# Interface mutations in a minibinder against phosphohistidine phosphatase

The target is a phosphohistidine phosphatase from Beijerinckiaceae.

Target sequence: MLRLAILRHAEAVPLTDESDAERELTPTGRDMAERMGRYFHDSGLKPDLALVSPARRAKETFEGLERGAGDTFTVDYLPDLYSADLRTLEDVVAEAPPDAKFLLLVGHNPGLAELALVLAGRGNKSELARMRGHFPAPALAVIDFDVDTWRKARRGDGQLEHFVTRHVLAK

Starting binder sequence: MIEELLREIRAIAERYRGDDERQVEEVAAFLYRFDPDVLREVPPGDSPYLVFAYMREKYGSDFSQALRLYLGA

A model of the two together, with the target as the first chain:
């Protein structure tokens, strides 16, 4: 059993004349990142490895997640995750170490939304429908695979176990 | 053909700058008109992200790069 958590970074300031990579979280985005961390804690979600985009908004989301969880997780900042397309994301997952049984990705749309939707073939019907319609900043999809290596986790093979957006976190 | 696809995606992204959900919806609507046969293979209109995933397979890396450049968020 392998578990993949797909986390879109929290709300960030709009693009200006400055570098996109340096866009920060808004105050609301920072609050939601910490609430996402609380959700991880309350649900017993403990990643073995986090792969995080080096964009500032992704780093800040992950750091807020750790604060809210009251925990620290092994992390690798991967340049390939910055605005990664679907194929790159699939390769990153397929190449993940097999001892990382619970893998967290933190990155960007549209690639993350596409990844979640192509992988999750089963799950609660209302959660699948919500995910199909909306993958906001932030959004978390937790997908389980009945396989022993990440190369075997293929499209449609995943079971959606959690879909968490701002609505869930506001409670 | 690919150049026309890229120009239209850019135009939609610029028209709806700051509204990423609207950009995504409008690009998907354009893609239905651009290549309706391909979109018959994807669940009808329930997620623009599934439209994007399928179009990446058909049109390759140039399409993927356009989404990255104009719709990345």
């Amino acid at each position: 059993m392998l578990r993949l958590a797909i986390l879109r970074h929290a709300e960030a300031v709009p693009l200006t004349d400055e570098s996109d990579a340096e866009r920060e979280l808004t105050p609301t985005g920072r609050d939601m990142a910490e609430r996402m961390g609380r959700y991880f804690h309350d649900s017993g979600l403990k990643p073995d490895l986090a792969l995080v985009s080096p964009a500032r908004r992704a780093k800040e989301t992950f750091e807020g997640l750790e604060r809210g969880a009251g925990d620290t997780f092994t992390v690798d900042y991967l340049p390939d995750l910055y605005s990664a397309d679907l194929r790159t994301l699939e390769d990153v997952v397929a190449e993940a170490p097999p001892d990382a049984k619970f893998l967290l990705l933190v990155g960007h749309n549209p690639g993350l939304a596409e990844l979640a939707l192509v992988l999750a073939g089963r799950g609660n019907k209302s959660e699948l429908a919500r995910m199909r319609g909306h993958f906001p900043a932030p959004a978390l999809a937790v997908i389980d695979f009945d396989v022993d290596t990440w190369r075997k986790a293929r499209r449609g093979d995943g079971q959606l176990e959690h879909f968490v957006t701002r609505h869930v976190l506001a409670k | 053909m690919i150049e026309e696809l890229l120009r239209e995606i850019r135009a939609i992204a610029e028209r709806y700058r700051g509204d990423d959900e609207r950009q995504v919806e409008e690009v998907a609507a354009f893609l239905y008109r651009f290549d309706p046969d391909v979109l018959r293979e994807v669940p009808p209109g329930d997620s623009p992200y599934l439209v994007f995933a399928y179009m990446r397979e058909k049109y390759g890396s140039d399409f993927s790069q356009a989404l990255r450049l104009y719709l990345g968020a």

All structures and binding outcomes here are predictions drawn from modelled interfaces, not measurements.

## 1. Mutant A73T

Checked in silico, A73T looks like an upgrade on the starting binder. The binder's C-terminal Ala73 makes a backbone-to-backbone hydrogen bond with target Asn109. Threonine keeps this bond and adds one to target Arg8 through its hydroxyl, which probably accounts for the gain. This mutant becomes the parent, the design on which further mutations are made.

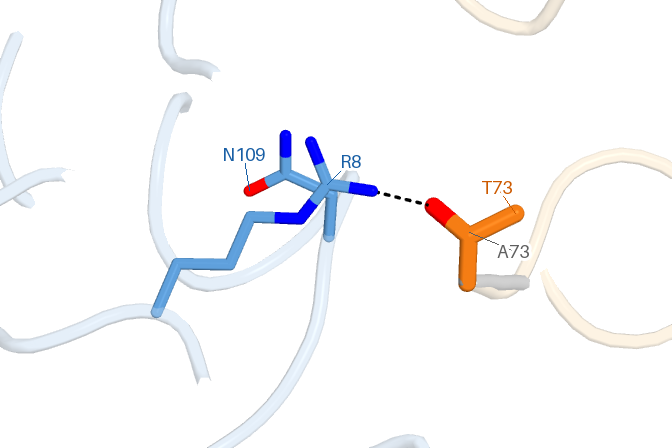
A73T beside target Arg8 and Asn109, with the old side chain gray, the new one orange and target residues blue. Throughout, dashed lines are the polar contacts of just the one model drawn; only those that persist from model to model count as bonds in the text.

## 2. Mutant S47Q

The S47Q variant is predicted to be a far weaker binder than the parent. Ser47, in a binder loop, rests against target Arg132 and hydrogen-bonds to its backbone. With glutamine, no reliable complex emerges, perhaps because the longer side chain cannot make that bond at such close range. Ser47 stays.

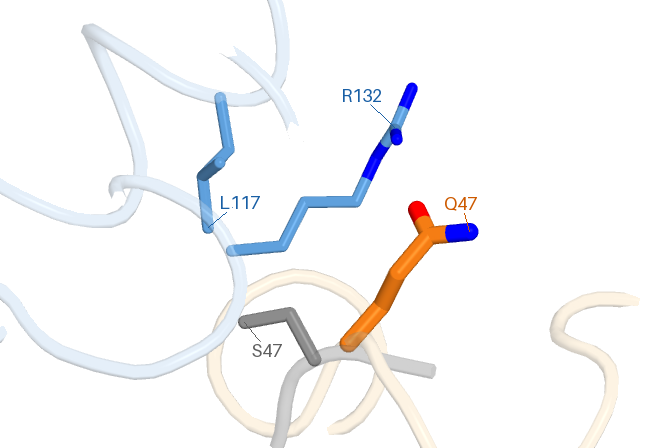
S47Q with target Leu117 and Arg132.

## 3. Mutant L71K

The binder with L71K is computed to be a far weaker hit than the parent. Leu71, in binder helix 5, only grazes target Asn109 and Pro110, yet lysine leaves the binding mode uncertain. Such light contacts explain little, though leucine may support the binder's own packing. The mutation is dropped.

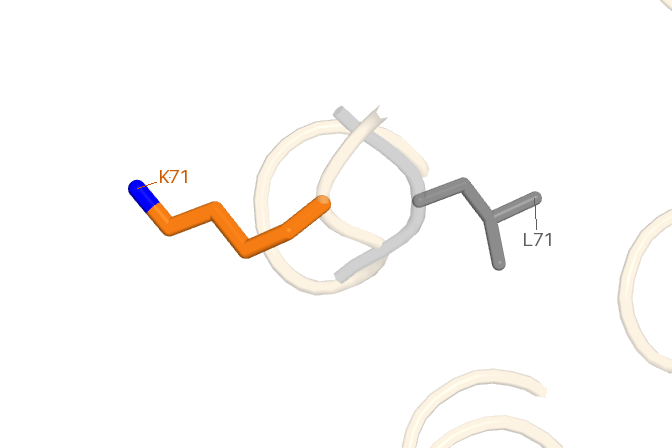
L71K laid onto the parent's pose, with no target residue near enough to draw.

## 4. Mutant E21Q

For E21Q, the predicted outcome is essentially no change in affinity. Glu21, in binder helix 2, lies against target His134 and hydrogen-bonds to it. Glutamine preserves both interactions and adds a bond to the backbone of target Gly133. The charge thus seems dispensable, and the extra bond brings no evident benefit. The parent keeps Glu21.

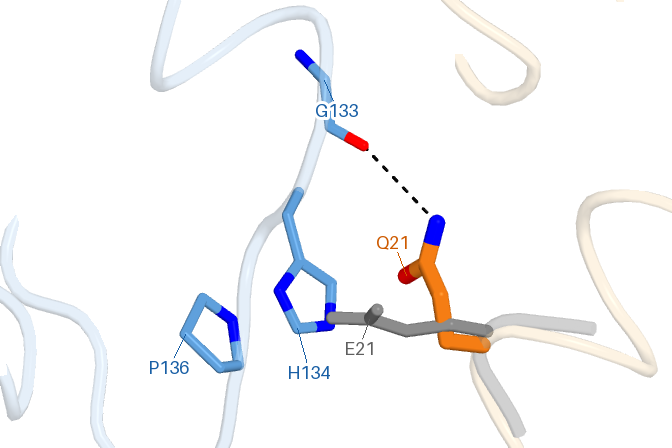
E21Q with target Gly133, His134 and Pro136.

## 5. Mutant Y49F

The binder is altered by Y49F, and its modelled grip on the target loosens. Tyr49, in binder helix 4, nestles against target Pro110, Ala113, Glu114 and Leu117. Phenylalanine meets the same residues, so the contacts do not explain why removing the hydroxyl is costly. Tyr49 is retained.

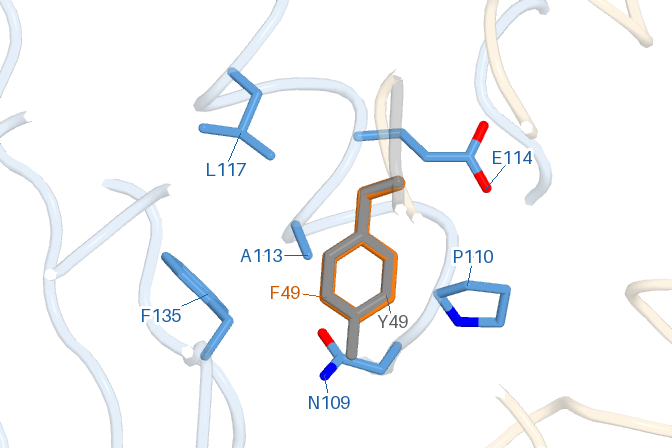
Y49F among target Asn109, Pro110, Ala113, Glu114, Leu117 and Phe135.

## 6. Mutant T73F

Tested computationally, T73F looks like a wash. Binder residue 73 gives up its hydrogen bonds to target Arg8 and Asn109. The ring instead leans on both residues and on target Pro110, while the backbone bonds to target His9 and Arg57.

The whole binder also shifts. Its Asp20 loses a salt bridge to target Arg8, and its Tyr49 leaves target Pro110 and Glu114 for Asn109, His134 and a hydrogen bond to the Phe135 backbone. Gains and losses appear to cancel, and Thr73 stays.

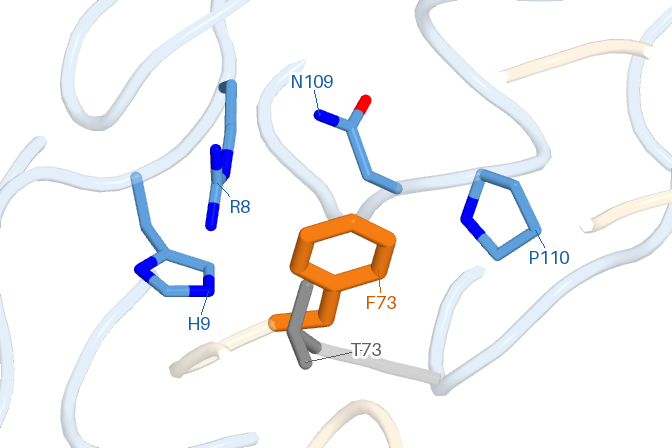
T73F with target Arg8, His9, Asn109 and Pro110.

## 7. Mutant A53G

The A53G variant is expected to bind more weakly than the parent. Ala53, in binder helix 4, brushes target Leu86, Glu114 and Val118, whereas glycine reaches only Glu114. Binder Tyr49 and Phe52 lose their packing against target Glu114, and binder Leu50 parts from target Leu117.

New contacts, from binder Tyr49, Leu67 and Thr73 to target Phe135, Pro110 and His9 respectively, do not compensate. Alanine's methyl group plausibly helps seat the helix, which glycine would also make more flexible. Ala53 is kept.

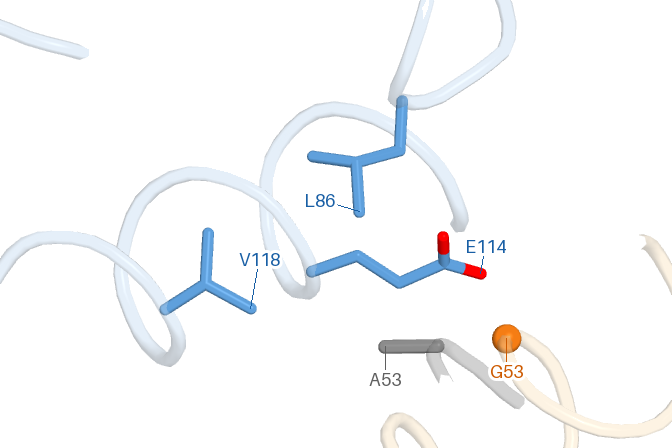
A53G with target Leu86, Glu114 and Val118.

## 8. Mutant L71T

With L71T, the binder is a far weaker predicted hit than the parent. Binder Leu71 sits lightly against target Asn109 and Pro110, and the threonine mutant cannot be placed with confidence. Threonine is neutral, so lysine's charge cannot be the whole problem at this position. Loss of leucine's hydrophobic shape could explain both results, and the parent is unchanged.

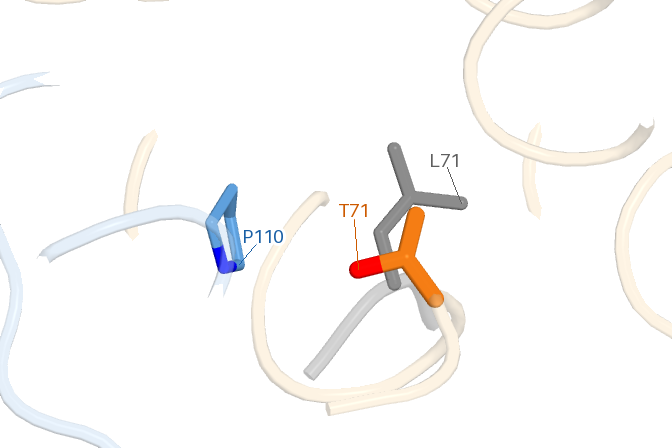
L71T beside target Pro110.

## 9. Mutant L50E

The prediction for L50E is a large loss of affinity. Leu50, in binder helix 4, makes a hydrophobic contact with target Leu117, while glutamate yields no dependable pose. A carboxylate here would probably have to shed water against a nonpolar surface that offers little in return. The mutation is discarded.

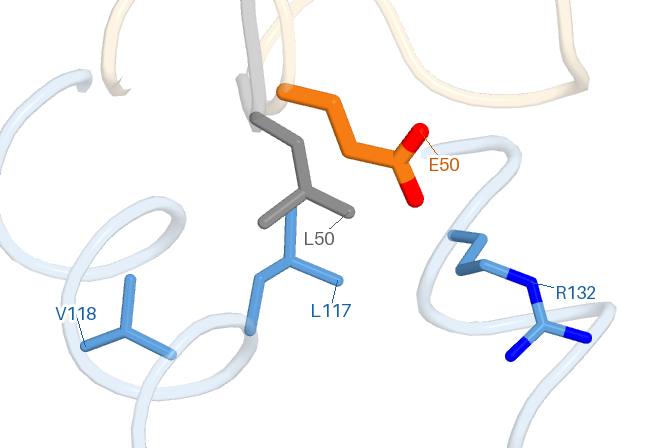
L50E with target Leu117, Val118 and Arg132.

## 10. Mutant L50D

Altering the binder by L50D greatly loosens its computed grip. Aspartate brings the same charge as glutamate on a shorter side chain and is less suited to a helix. Again the leucine that meets target Leu117 is gone and the complex is poorly defined, suggesting that this patch needs a nonpolar partner. Binder Leu50 remains.

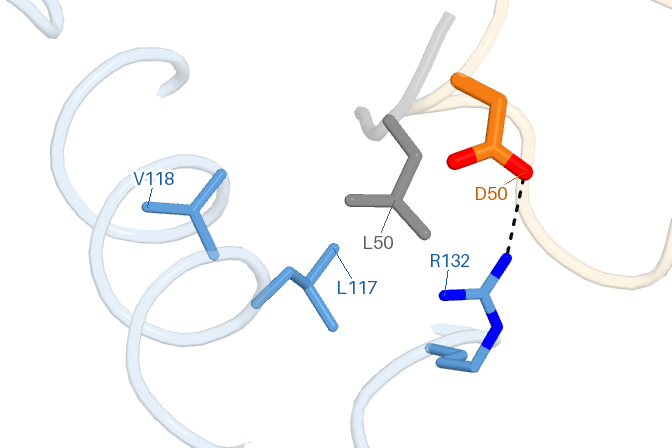
L50D with target Leu117, Val118 and Arg132.

## 11. Mutant T73L

Checked in silico, T73L looks like a severe downgrade. Leucine lacks the hydroxyl through which binder Thr73 bonds to target Arg8, and no trustworthy pose results. Phenylalanine also lacks it but finds other contacts in a shifted arrangement, which leucine apparently cannot do. The parent keeps Thr73.

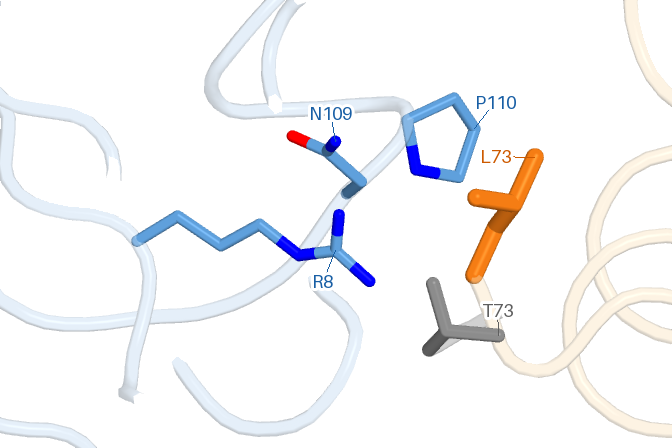
T73L with target Arg8, Asn109 and Pro110.

## 12. Mutant D20E

The D20E variant is predicted to be a stronger binder than the parent. Asp20, in binder helix 2, forms a salt bridge with target Arg8. Glutamate maintains it and also hydrogen-bonds to target Asn109, presumably thanks to the reach of its extra methylene. The backbone of binder Thr73 gains a bond to target His9 as well. A73T/D20E becomes the parent.

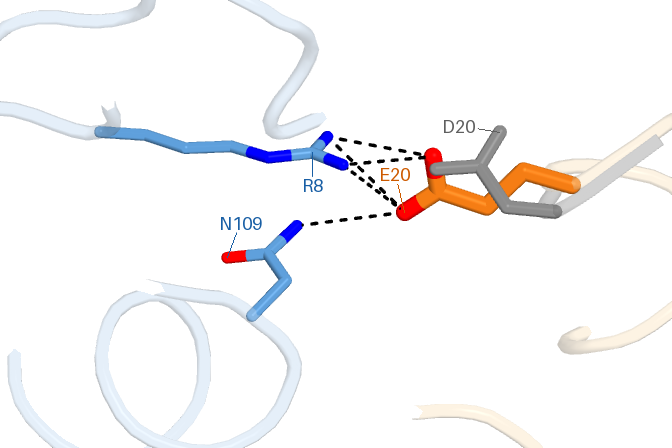
D20E with target Arg8 and Asn109.

## 13. Mutant L71Q

The binder carrying L71Q is modelled as a far weaker hit than the parent. Glutamine still grazes target Asn109 but no longer Pro110, and binder Glu20 and Thr73 both lose their hydrogen bonds to Asn109. Together with the lysine and threonine results, this suggests that hydrophobic Leu71 acts indirectly, holding the binder's polar groups in position. It is retained.

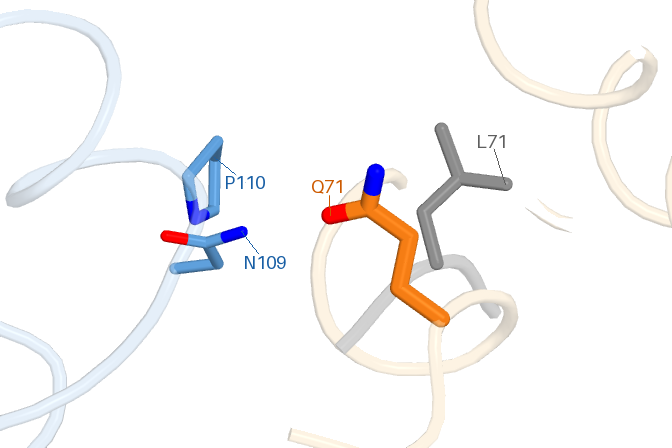
L71Q with target Asn109 and Pro110, the parent laid onto the mutant's pose.

## 14. Mutant R68Q

For R68Q, the predicted outcome is a large gain of affinity. Arg68, in binder helix 5, simply rests on target Ser83. Glutamine hydrogen-bonds to the backbone of target Ser83 and Ala84 and fits against target Asp85 and Pro110. Further hydrogen bonds join binder Ser64 to target Asp85, and the backbone of binder Thr73 to target Arg57.

A shorter, neutral amide can both donate and accept hydrogen bonds, which likely suits the backbone of this target loop and lets the helix settle. A73T/D20E/R68Q becomes the parent.

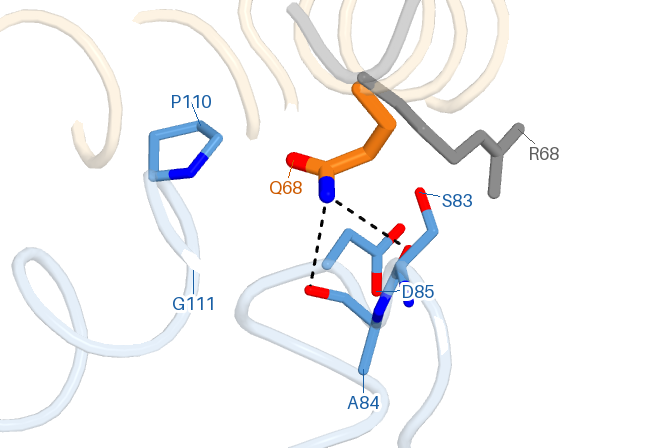
R68Q with target Ser83, Ala84, Asp85, Pro110 and Gly111.

## 15. Mutant R17E

The binder is altered by R17E, and its predicted grip stays about as it was. Neither arginine nor glutamate at this binder loop position makes a lasting contact with the target, which may be why the charge reversal is tolerated. Binder Glu21 picks up a hydrogen bond to target His134 without evident benefit. The mutation is not carried forward.

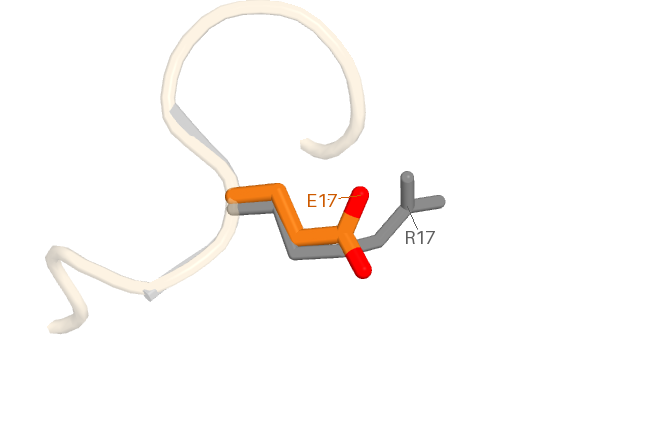
R17E, with no target residue near enough to draw.

## 16. Mutant T73V

Evaluated computationally, T73V looks like a major downgrade. Binder Thr73 bonds to target Arg8 through its side chain, and to target His9, Arg23, Arg57 and Asn109 through its backbone. Valine retains only the His9 bond. Because valine nearly matches threonine in shape, with a methyl in place of the hydroxyl, that hydroxyl probably anchors the terminus in this pose. Thr73 stays.

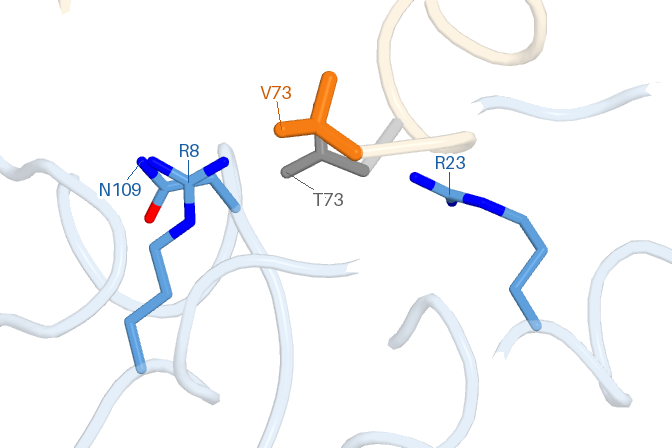
T73V with target Arg8, Arg23 and Asn109.

## What the target wants from a binder

The best design overall is A73T/D20E/R68Q, which has a confidently modelled interface and is predicted to bind far better than the starting binder.

Final binder sequence: MIEELLREIRAIAERYRGDEERQVEEVAAFLYRFDPDVLREVPPGDSPYLVFAYMREKYGSDFSQALQLYLGT

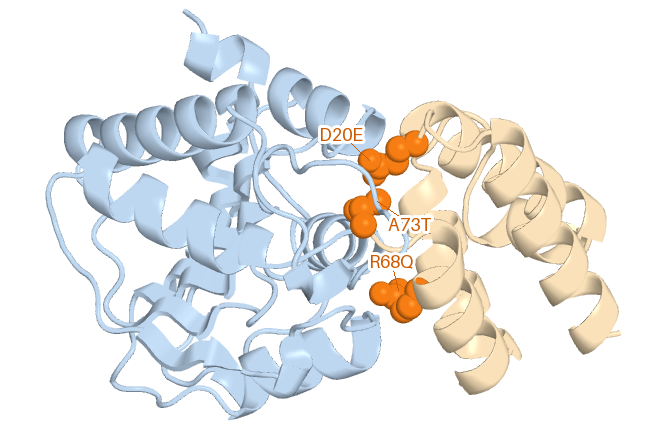
The final complex, with the target pale blue, the binder pale orange and the side chains that differ from the start as orange spheres.

The predictions favor a largely hydrophobic face on binder helix 4, against the target helix bearing Pro110, Glu114 and Leu117. Tyrosine is preferred to phenylalanine at binder position 49, leucine to either acid at 50, and alanine to glycine at 53. Just before this helix, a small serine at 47 suits the backbone of target Arg132 far better than glutamine.

They also favor polar side chains of the appropriate length: binder Glu20 for target Arg8 and Asn109, binder Gln68 for the backbone of target Ser83 and Ala84, and binder Thr73 for the basic site around target Arg8. Binder Phe52 and Ser64 add contacts, and binder Asp46, Arg56 and Glu57 form salt bridges with target Arg132, Glu114 and Arg155 respectively, although no mutant tests their importance.

The predictions disfavor valine or leucine at binder position 73, where phenylalanine only breaks even with threonine. They also disfavor polar or charged replacements for binder Leu71, despite its slight contact with the target. Binder positions 17 and 21 tolerate the changes of charge examined.